Editing a minibinder against a probable zinc-binding protein

The target is a probable zinc-binding domain-containing protein from Verrucomicrobiae, and this sequence may be just one domain of it: MDIFGDTDPKKMPPGFFFRALGLDYSTAVRANPALQNYTVAPRHWYLDARFRCAACPADFVWSAQEQRAWFEDYGFYVDSRPTLCPRCRADRRNARRLRREYDASVTLARSSGNTEQKVRIVQIVDELESC

The starting binder is a 94-residue miniprotein: SMKARMRRELERRLSPDQSVDEKVEVLMEVGERNKKEIEESEDKDSPEDRPLRRHITNLLNVLEYLQQTAGTESKARQQAILKQALDKFLKKIQ

Computed backbone of the complex, before any changes:
């Protein structure tokens, strides 16, 4: 029998929900431990959980449905969670995209030398520095 | 290796004669110390240490439950939970 299979989620300690700032028990979704990546104790419930973004002062909610996808569809370990709000996650993706464009563009600008290519490189650097 | 050192320390400090509360205290101390050591290491994302940190974290969550329920859960249920968690954990760090 799995540990805590019949335990009320309201009785679980804060560490089981990542010490979230808030939990919404009305959103409870029954989990499937057979699909999870864990060591000693699986998650039996997912609950909407509120966290502070690690990069900005915003709070965000990690929904029960997102948790199911995270742990059961993508197989991330049961003690993992997102640390950034959706905006900061999008900004990080954009910065990575710009860095890749920069890397590709630097070689072309050296060989061709045209003004448009050099202007684009400066724009990319400016955007990366403003982030 | 940190896994081997942790296993040896647990073998030395745990015994069948200990109560649930005594075993939990030892496991919490050893687990929290080793987790902190991994998190402060320059090599914290190594292929060996990152999984160990995860195993320890999952165990610590179970131990927190046992501490919080020492006055409300039956001793038999606490013993069963601890045995199951420890058996699974030790199997992973062999």
């Amino acid at each position: 029998m799995d540990i805590f299979g019949d335990t009320d989620p309201k009785k679980m300690p804060p560490g089981f929900f990542f010490r979230a700032l808030g939990l919404d028990y009305s959103t409870a979704v029954r989990a499937n431990p057979a699909l999870q990546n864990y060591t000693v104790a699986p998650r039996h419930w997912y609950l909407d959980a509120r966290f502070r973004c690690a990069a900005c002062p915003a709070d965000f909610v990690w929904s029960a449905q997102e948790q199911r996808a995270w742990f059961e569809d993508y197989g991330f370990y049961v003690d993992s969670r997102p640390t950034l709000c959706p905006r900061c996650r999008a900004d990080r993706r954009n910065a990575r995209r710009l860095r890749r464009e920069y890397d590709a563009s630097v070689t072309l600008a050296r060989s061709s030398g045209n003004t448009e290519q050099k202007v684009r490189i400066v724009q990319i650097v400016d955007e990366l520095e403003s982030c | 290796s940190m896994k081997a050192r942790m296993r040896r320390e647990l073998e030395r400090r745990l015994s069948p004669d200990q109560s649930v509360d005594e075993k939990v205290e030892v496991l919490m101390e050893v687990g929290e110390r080793n987790k902190k050591e991994i998190e402060e290491s320059e090599d914290k994302d190594s292929p060996e240490d990152r999984p160990l940190r995860r195993h320890i974290t999952n165990l610590l969550n179970v131990l927190e439950y046992l501490q919080q329920t020492a006055g409300t859960e039956s001793k038999a249920r606490q013993q069963a939970i601890l045995k199951q968690a420890l058996d699974k954990f030790l199997k992973k760090i062999q």

The site combines a helical stretch of the target around Gly15 and Phe16 with loops carrying Ile3, Phe4, Pro13, Thr39 to Ala41 and Tyr77 to Asp79. The binder meets it with its third and fourth helices. All structures and binding effects here are computed predictions, not measurements. Each variant is compared with the reference, the best design so far. Edited residues always belong to the binder.

The first variant combines Val62 to Asp and Glu64 to Asp in the third helix. Val62 rests on the target's Phe4, while Glu64 touches its Pro13 and forms a salt bridge with its Arg19. The pair is predicted to bind much more weakly, and no reliable pose emerges. A charge beside Phe4 or a shortened reach toward Arg19 could be responsible.

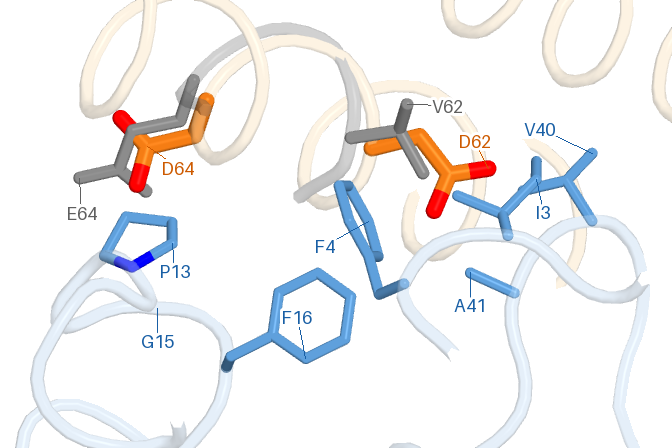
Val62 to Asp and Glu64 to Asp, overlaid on the reference pose, with old side chains gray, new ones orange and target residues, including Phe4 and Pro13, blue. Here and below, any dashes link polar atoms that lie close in one sampled model; the description keeps to bonds found in a majority of the models.

His55 to Phe replaces a residue that lies against the target's Thr39 and hydrogen-bonds to it. Predicted binding is about the same, so the reference stays. Phe touches the target's Thr39 and Tyr77, and the added packing may offset the lost bond.

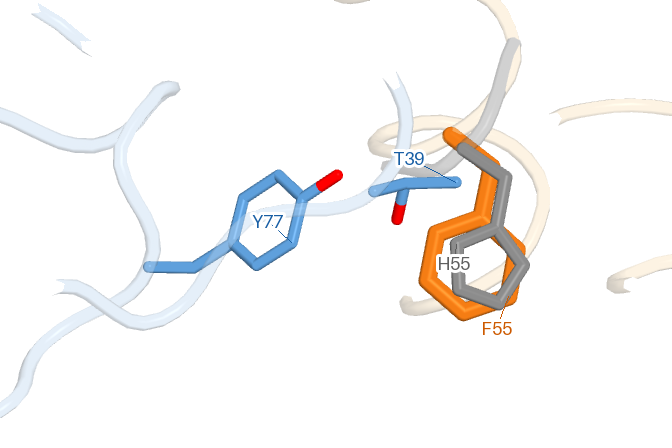
His55 to Phe, with the target's Thr39 and Tyr77.

Arg54, also in the third helix, leans on the target's Tyr77. With Arg54 to Gln, the design is predicted to bind more tightly and becomes the reference. Gln keeps that contact, its backbone hydrogen-bonds to Tyr77, and the binder's Asn58 now reaches the same residue. A shorter, neutral side chain may help the helix settle there.

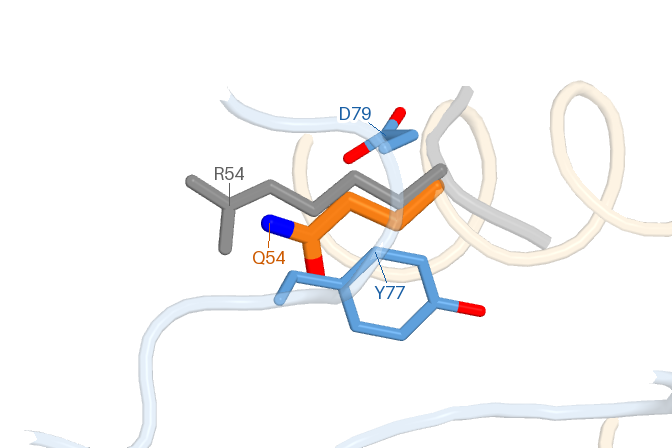
Arg54 to Gln, with the target's Tyr77 and Asp79.

Asn61 to Ser comes with Tyr65 to Glu. Asn61 only brushes the target's Pro13, Gly15 and Phe16, while Tyr65 covers its Phe4 and Pro13. This variant is predicted to bind far more weakly and has no dependable pose. Trading an aromatic ring for a charge on a nonpolar patch is a plausible cause, though Ser may contribute.

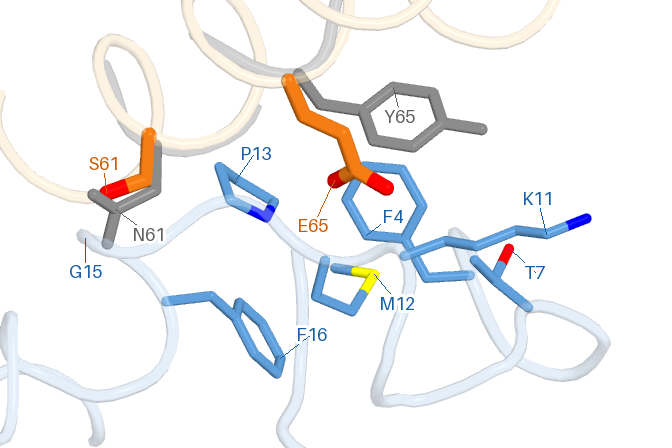
Tyr65 to Glu and Asn61 to Ser, overlaid on the reference pose near the target's Phe4, Pro13 and Phe16.

Leu59 to Gln alters a third-helix residue that just grazes the target's Val40. The design is predicted to bind more weakly. Gln grazes Val40 too, so the contacts offer no explanation; Leu may help hold the binder's own helices together.

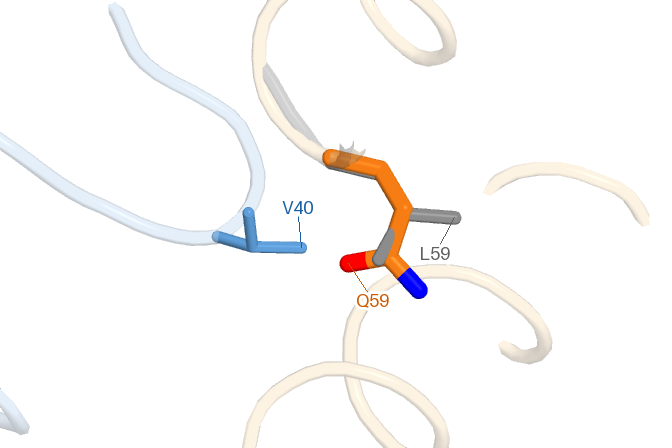
Leu59 to Gln, with the target's Val40.

Gln54 to Ile revisits the residue that packs and bonds against the target's Tyr77. The result is predicted to bind much more weakly. Ile still touches Tyr77, but the backbone hydrogen bond goes, as does the bond from the binder's Asn58 to the target's Thr39. Despite new contacts elsewhere, branching so near the backbone may unseat the helix.

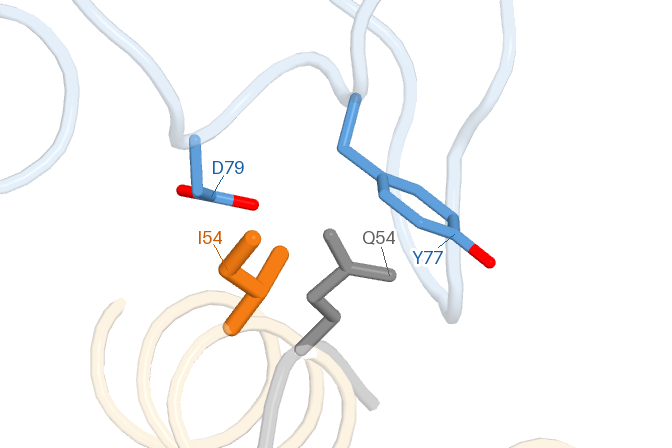
Gln54 to Ile, with the target's Tyr77 and Asp79.

Asn58, in the third helix, hydrogen-bonds to the backbone of the target's Thr39, Val40 and Ala41. With Asn58 to Tyr, the design is predicted to bind far more weakly. The pose shifts, and Tyr bonds to the target's Asp2 and packs against Phe4, Phe16, Val40 and Ala41. The ring probably cannot fit where the small amide meets the loop backbone.

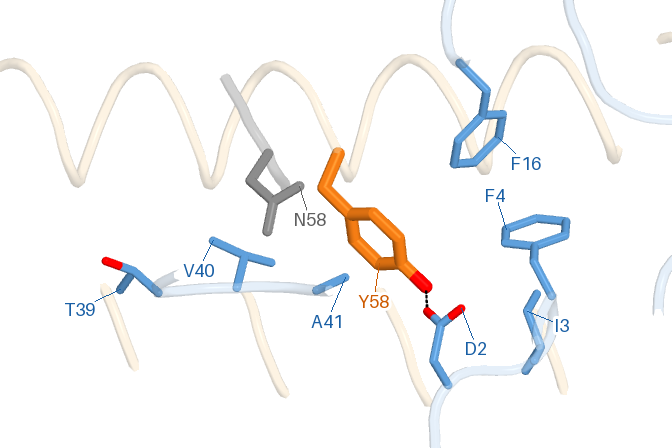
Asn58 to Tyr, with the target's Asp2, Phe4, Phe16 and Thr39 to Ala41.

Arg53 to Pro changes a third-helix residue with no lasting target contact. This variant is predicted to bind much more weakly. Pro makes no steady contact either, and the binder's Ile81 loses the target's Phe4. Lacking a backbone NH, proline likely distorts the helix.

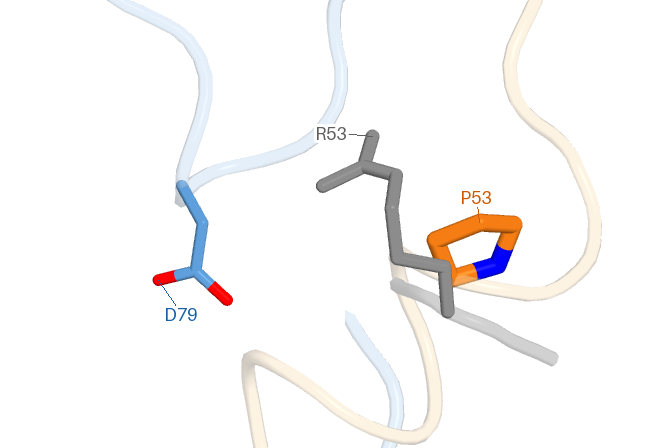
Arg53 to Pro, with the target's Asp79.

Leu59 to Ile is paired with Phe89 to Asp in the fourth helix. Both old residues skim the target's Val40, and Phe89 also skims Thr39. Together they are predicted to bind far more weakly, without a credible pose. Replacing a large hydrophobic residue with a charge may destabilize the binder, but the edits cannot be separated.

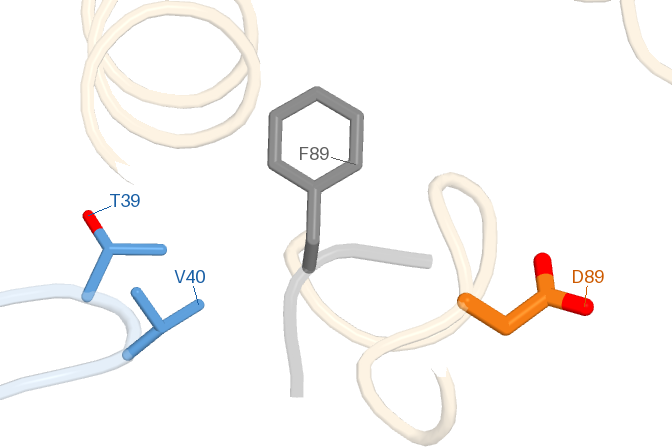
Phe89 to Asp, overlaid on the reference pose beside the target's Thr39 and Val40.

Val62 to Leu and Ala85 to Trp both add bulk. Val62 sits on the target's Phe4, while Ala85, in the fourth helix, lightly meets Ile3 and Val40. The design is predicted to bind much more weakly. Both new side chains press on Phe4 and Val40, while the binder's Asn58 loses its packing on Val40 and its Arg77 lets go of the target's Asp6 and Thr7. The space is probably overfilled.

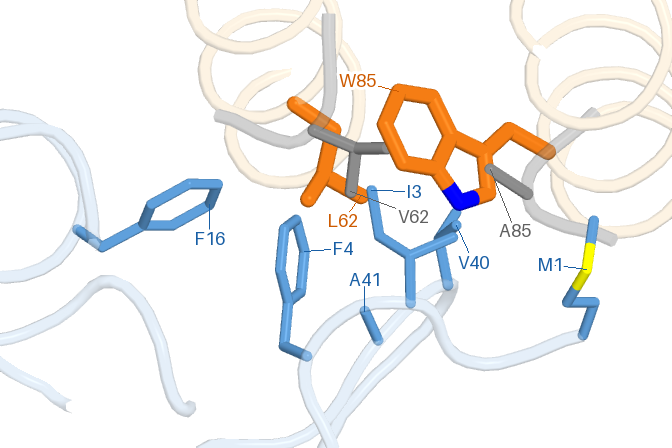
Val62 to Leu and Ala85 to Trp, with the target's Ile3, Phe4, Val40 and Ala41.

Asn58 to His puts a smaller ring in place of the amide bonded to the target's Thr39 to Ala41 backbone. It is predicted to bind far more weakly. His touches Val40 and Ala41 without those bonds, and the pose moves, pulling the binder's His55 off Thr39. Polarity alone seems insufficient without the right shape.

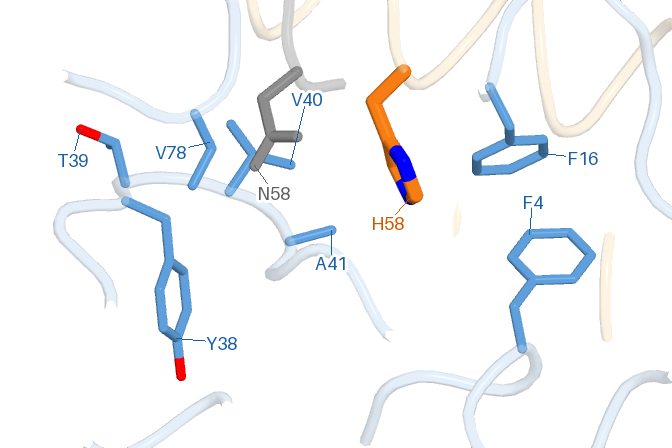
Asn58 to His, with the target's Thr39, Val40 and Ala41.

Next come Asn61 to Glu and Gln68 to Trp in the third helix. Asn61 has only glancing contacts around the target's Phe16, and Gln68 touches its Pro13. The pair is predicted to bind more tightly, and both edits join the reference. Glu lies against Phe16 and forms a salt bridge with the target's Arg43, while Trp spans Pro13 and Pro14. Either the charge pairing or the aromatic ring against prolines could explain the gain.

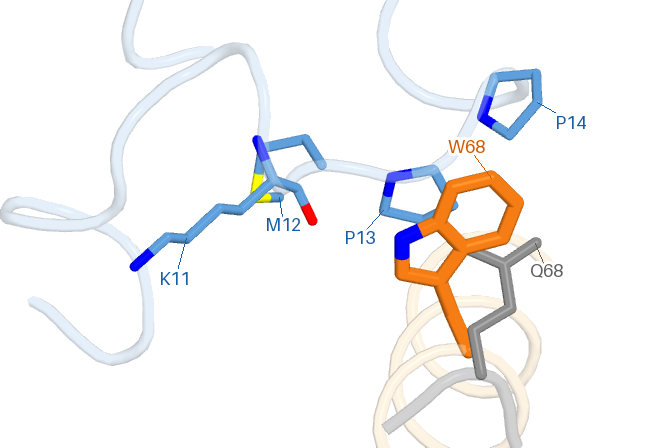
Gln68 to Trp, with the target's Pro13 and Pro14.

Asn58 to Val is combined with Ala85 to Asp. Asn58 holds the target's Thr39 to Ala41 backbone, and Ala85 hardly reaches Val40. This variant is predicted to bind much more weakly, and its pose is uncertain. Val's side chain cannot hydrogen-bond and Asp brings charge to a nonpolar spot, so either may be at fault.

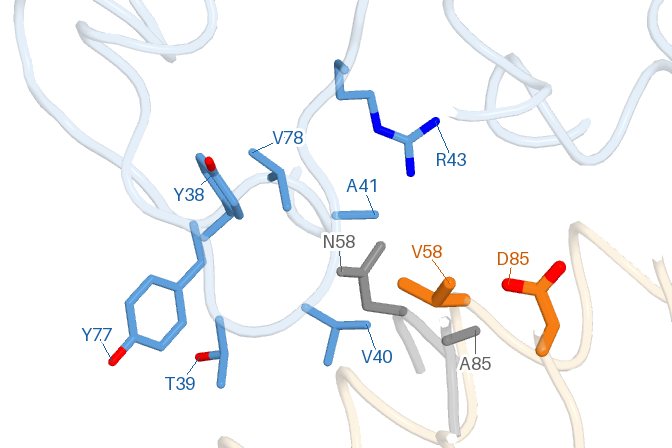
Asn58 to Val and Ala85 to Asp, with the target's Thr39 to Ala41 and Arg43.

His55 to Phe returns, now with Lys88 to Gln in the fourth helix. His55 bonds to the target's Thr39, and Lys88 lies along its Val40. The combination is predicted to bind more weakly. Phe touches Thr39 without the bond, and Gln leaves Val40, only brushing Thr39. Phe alone was neutral, which casts suspicion on Gln, although that was in an earlier reference.

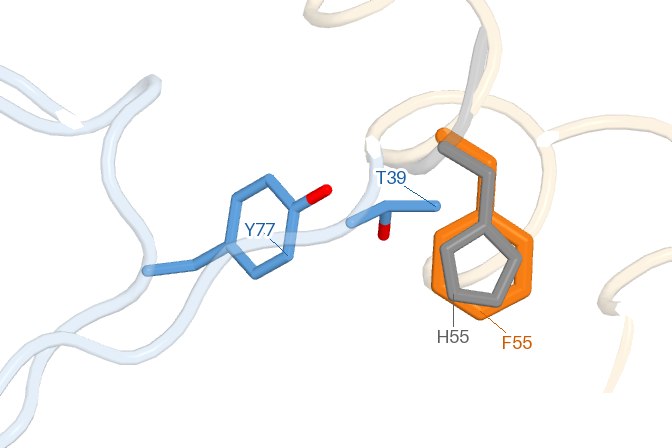
His55 to Phe, with the target's Thr39 and Tyr77.

Leu59 to Glu puts a charge at a position with only faint contact to the target's Val40. The design is predicted to bind far more weakly. That contact is unchanged, but a steeper loss than with Gln would fit a partly buried position within the binder.

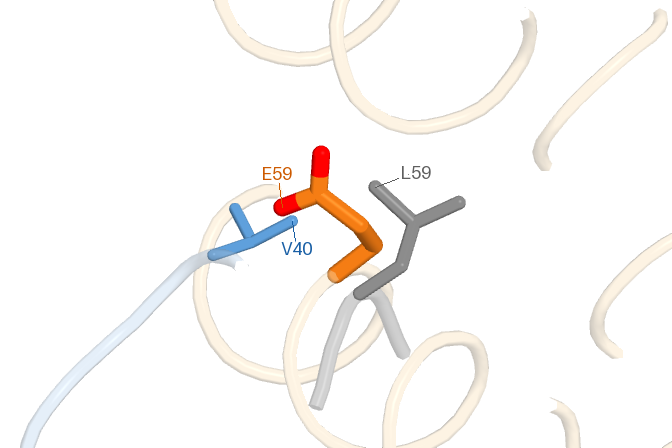
Leu59 to Glu, with the target's Val40.

Asn58 to Thr offers a small hydroxyl in place of the amide that bonds to the target's Thr39 to Ala41 backbone. It is predicted to bind more weakly. Thr keeps the bond to Val40 but not those to Thr39 and Ala41. Staying small and keeping part of the network may explain why it loses less than the rings.

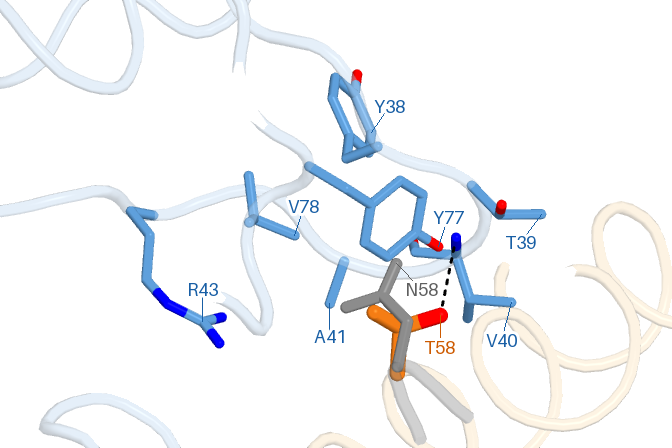
Asn58 to Thr, with the target's Thr39 to Ala41 and Tyr77.

Gln54 to Lys arrives with Ala85 to Leu. Gln54 sits against the target's Tyr77, and Ala85 is barely within reach of its Val40. The pair is predicted to bind much more weakly. Lys preserves the Tyr77 contacts and Leu meets Ile3 and Val40, but the binder's Thr57 and Gln84 slip off the target's Asp79 and Ile3. Leu may act as a wedge, though restoring positive charge at 54 could also matter.

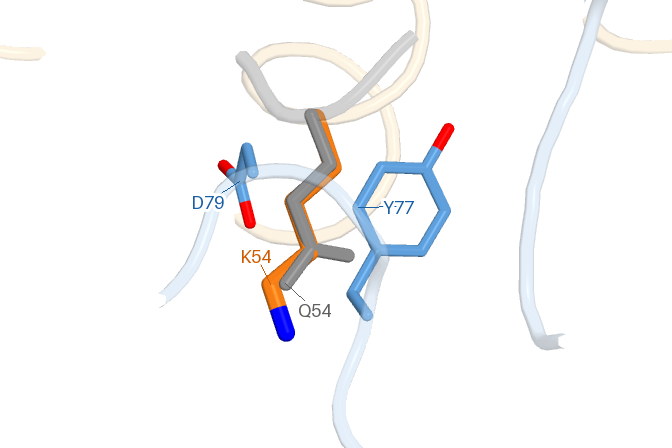
Gln54 to Lys, with the target's Tyr77 and Asp79.

Arg53 now forms a salt bridge with the target's Asp79. With Arg53 to Tyr, the design is predicted to bind about as tightly, and the reference stands. Tyr has no stable target contact, while the binder's Lys88 gains a salt bridge with the target's Asp2. The Asp79 bridge appears dispensable, suggesting that proline's problem lies in the backbone.

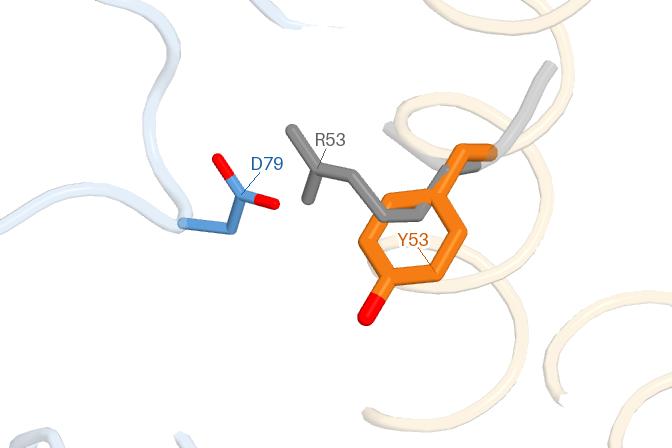
Arg53 to Tyr, with the target's Asp79.

The best design carries Arg54 to Gln, Asn61 to Glu and Gln68 to Trp. It has a confidently modelled interface and is predicted to bind much more tightly than the start: SMKARMRRELERRLSPDQSVDEKVEVLMEVGERNKKEIEESEDKDSPEDRPLRQHITNLLEVLEYLQWTAGTESKARQQAILKQALDKFLKKIQ

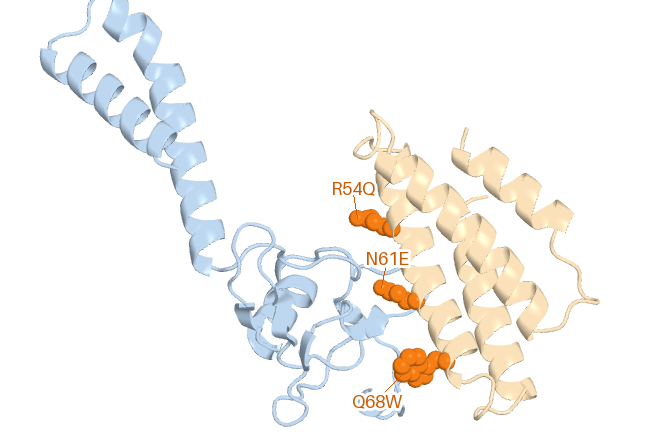
The final complex, with the target pale blue, the binder pale orange and side chains that differ from the start as orange spheres.

The predictions favor a binder that holds the target's Thr39 to Ala41 backbone with the small amide of Asn58; every replacement tried there fares worse. Beside the target's Tyr77, they prefer neutral, unbranched Gln54 to Arg or Ile. The binder's Val62 and Tyr65 cover the nonpolar patch around the target's Phe4 and Pro13, and Trp68 extends that cover to Pro14. Acidic Glu61 and Glu64 face the target's Arg43 and Arg19, with Glu61 and Trp68 supported only as a pair.

In the fourth helix, the predictions favor keeping Ala85 small and retaining Lys88 and Phe89, although those positions change only alongside others. Position 55 accepts Phe as a lone edit, and position 53 accepts Tyr. The things to avoid are rings at 58, polar residues in place of Leu59, proline at 53 and, less certainly, charge or crowding against the target's Phe4 and Val40.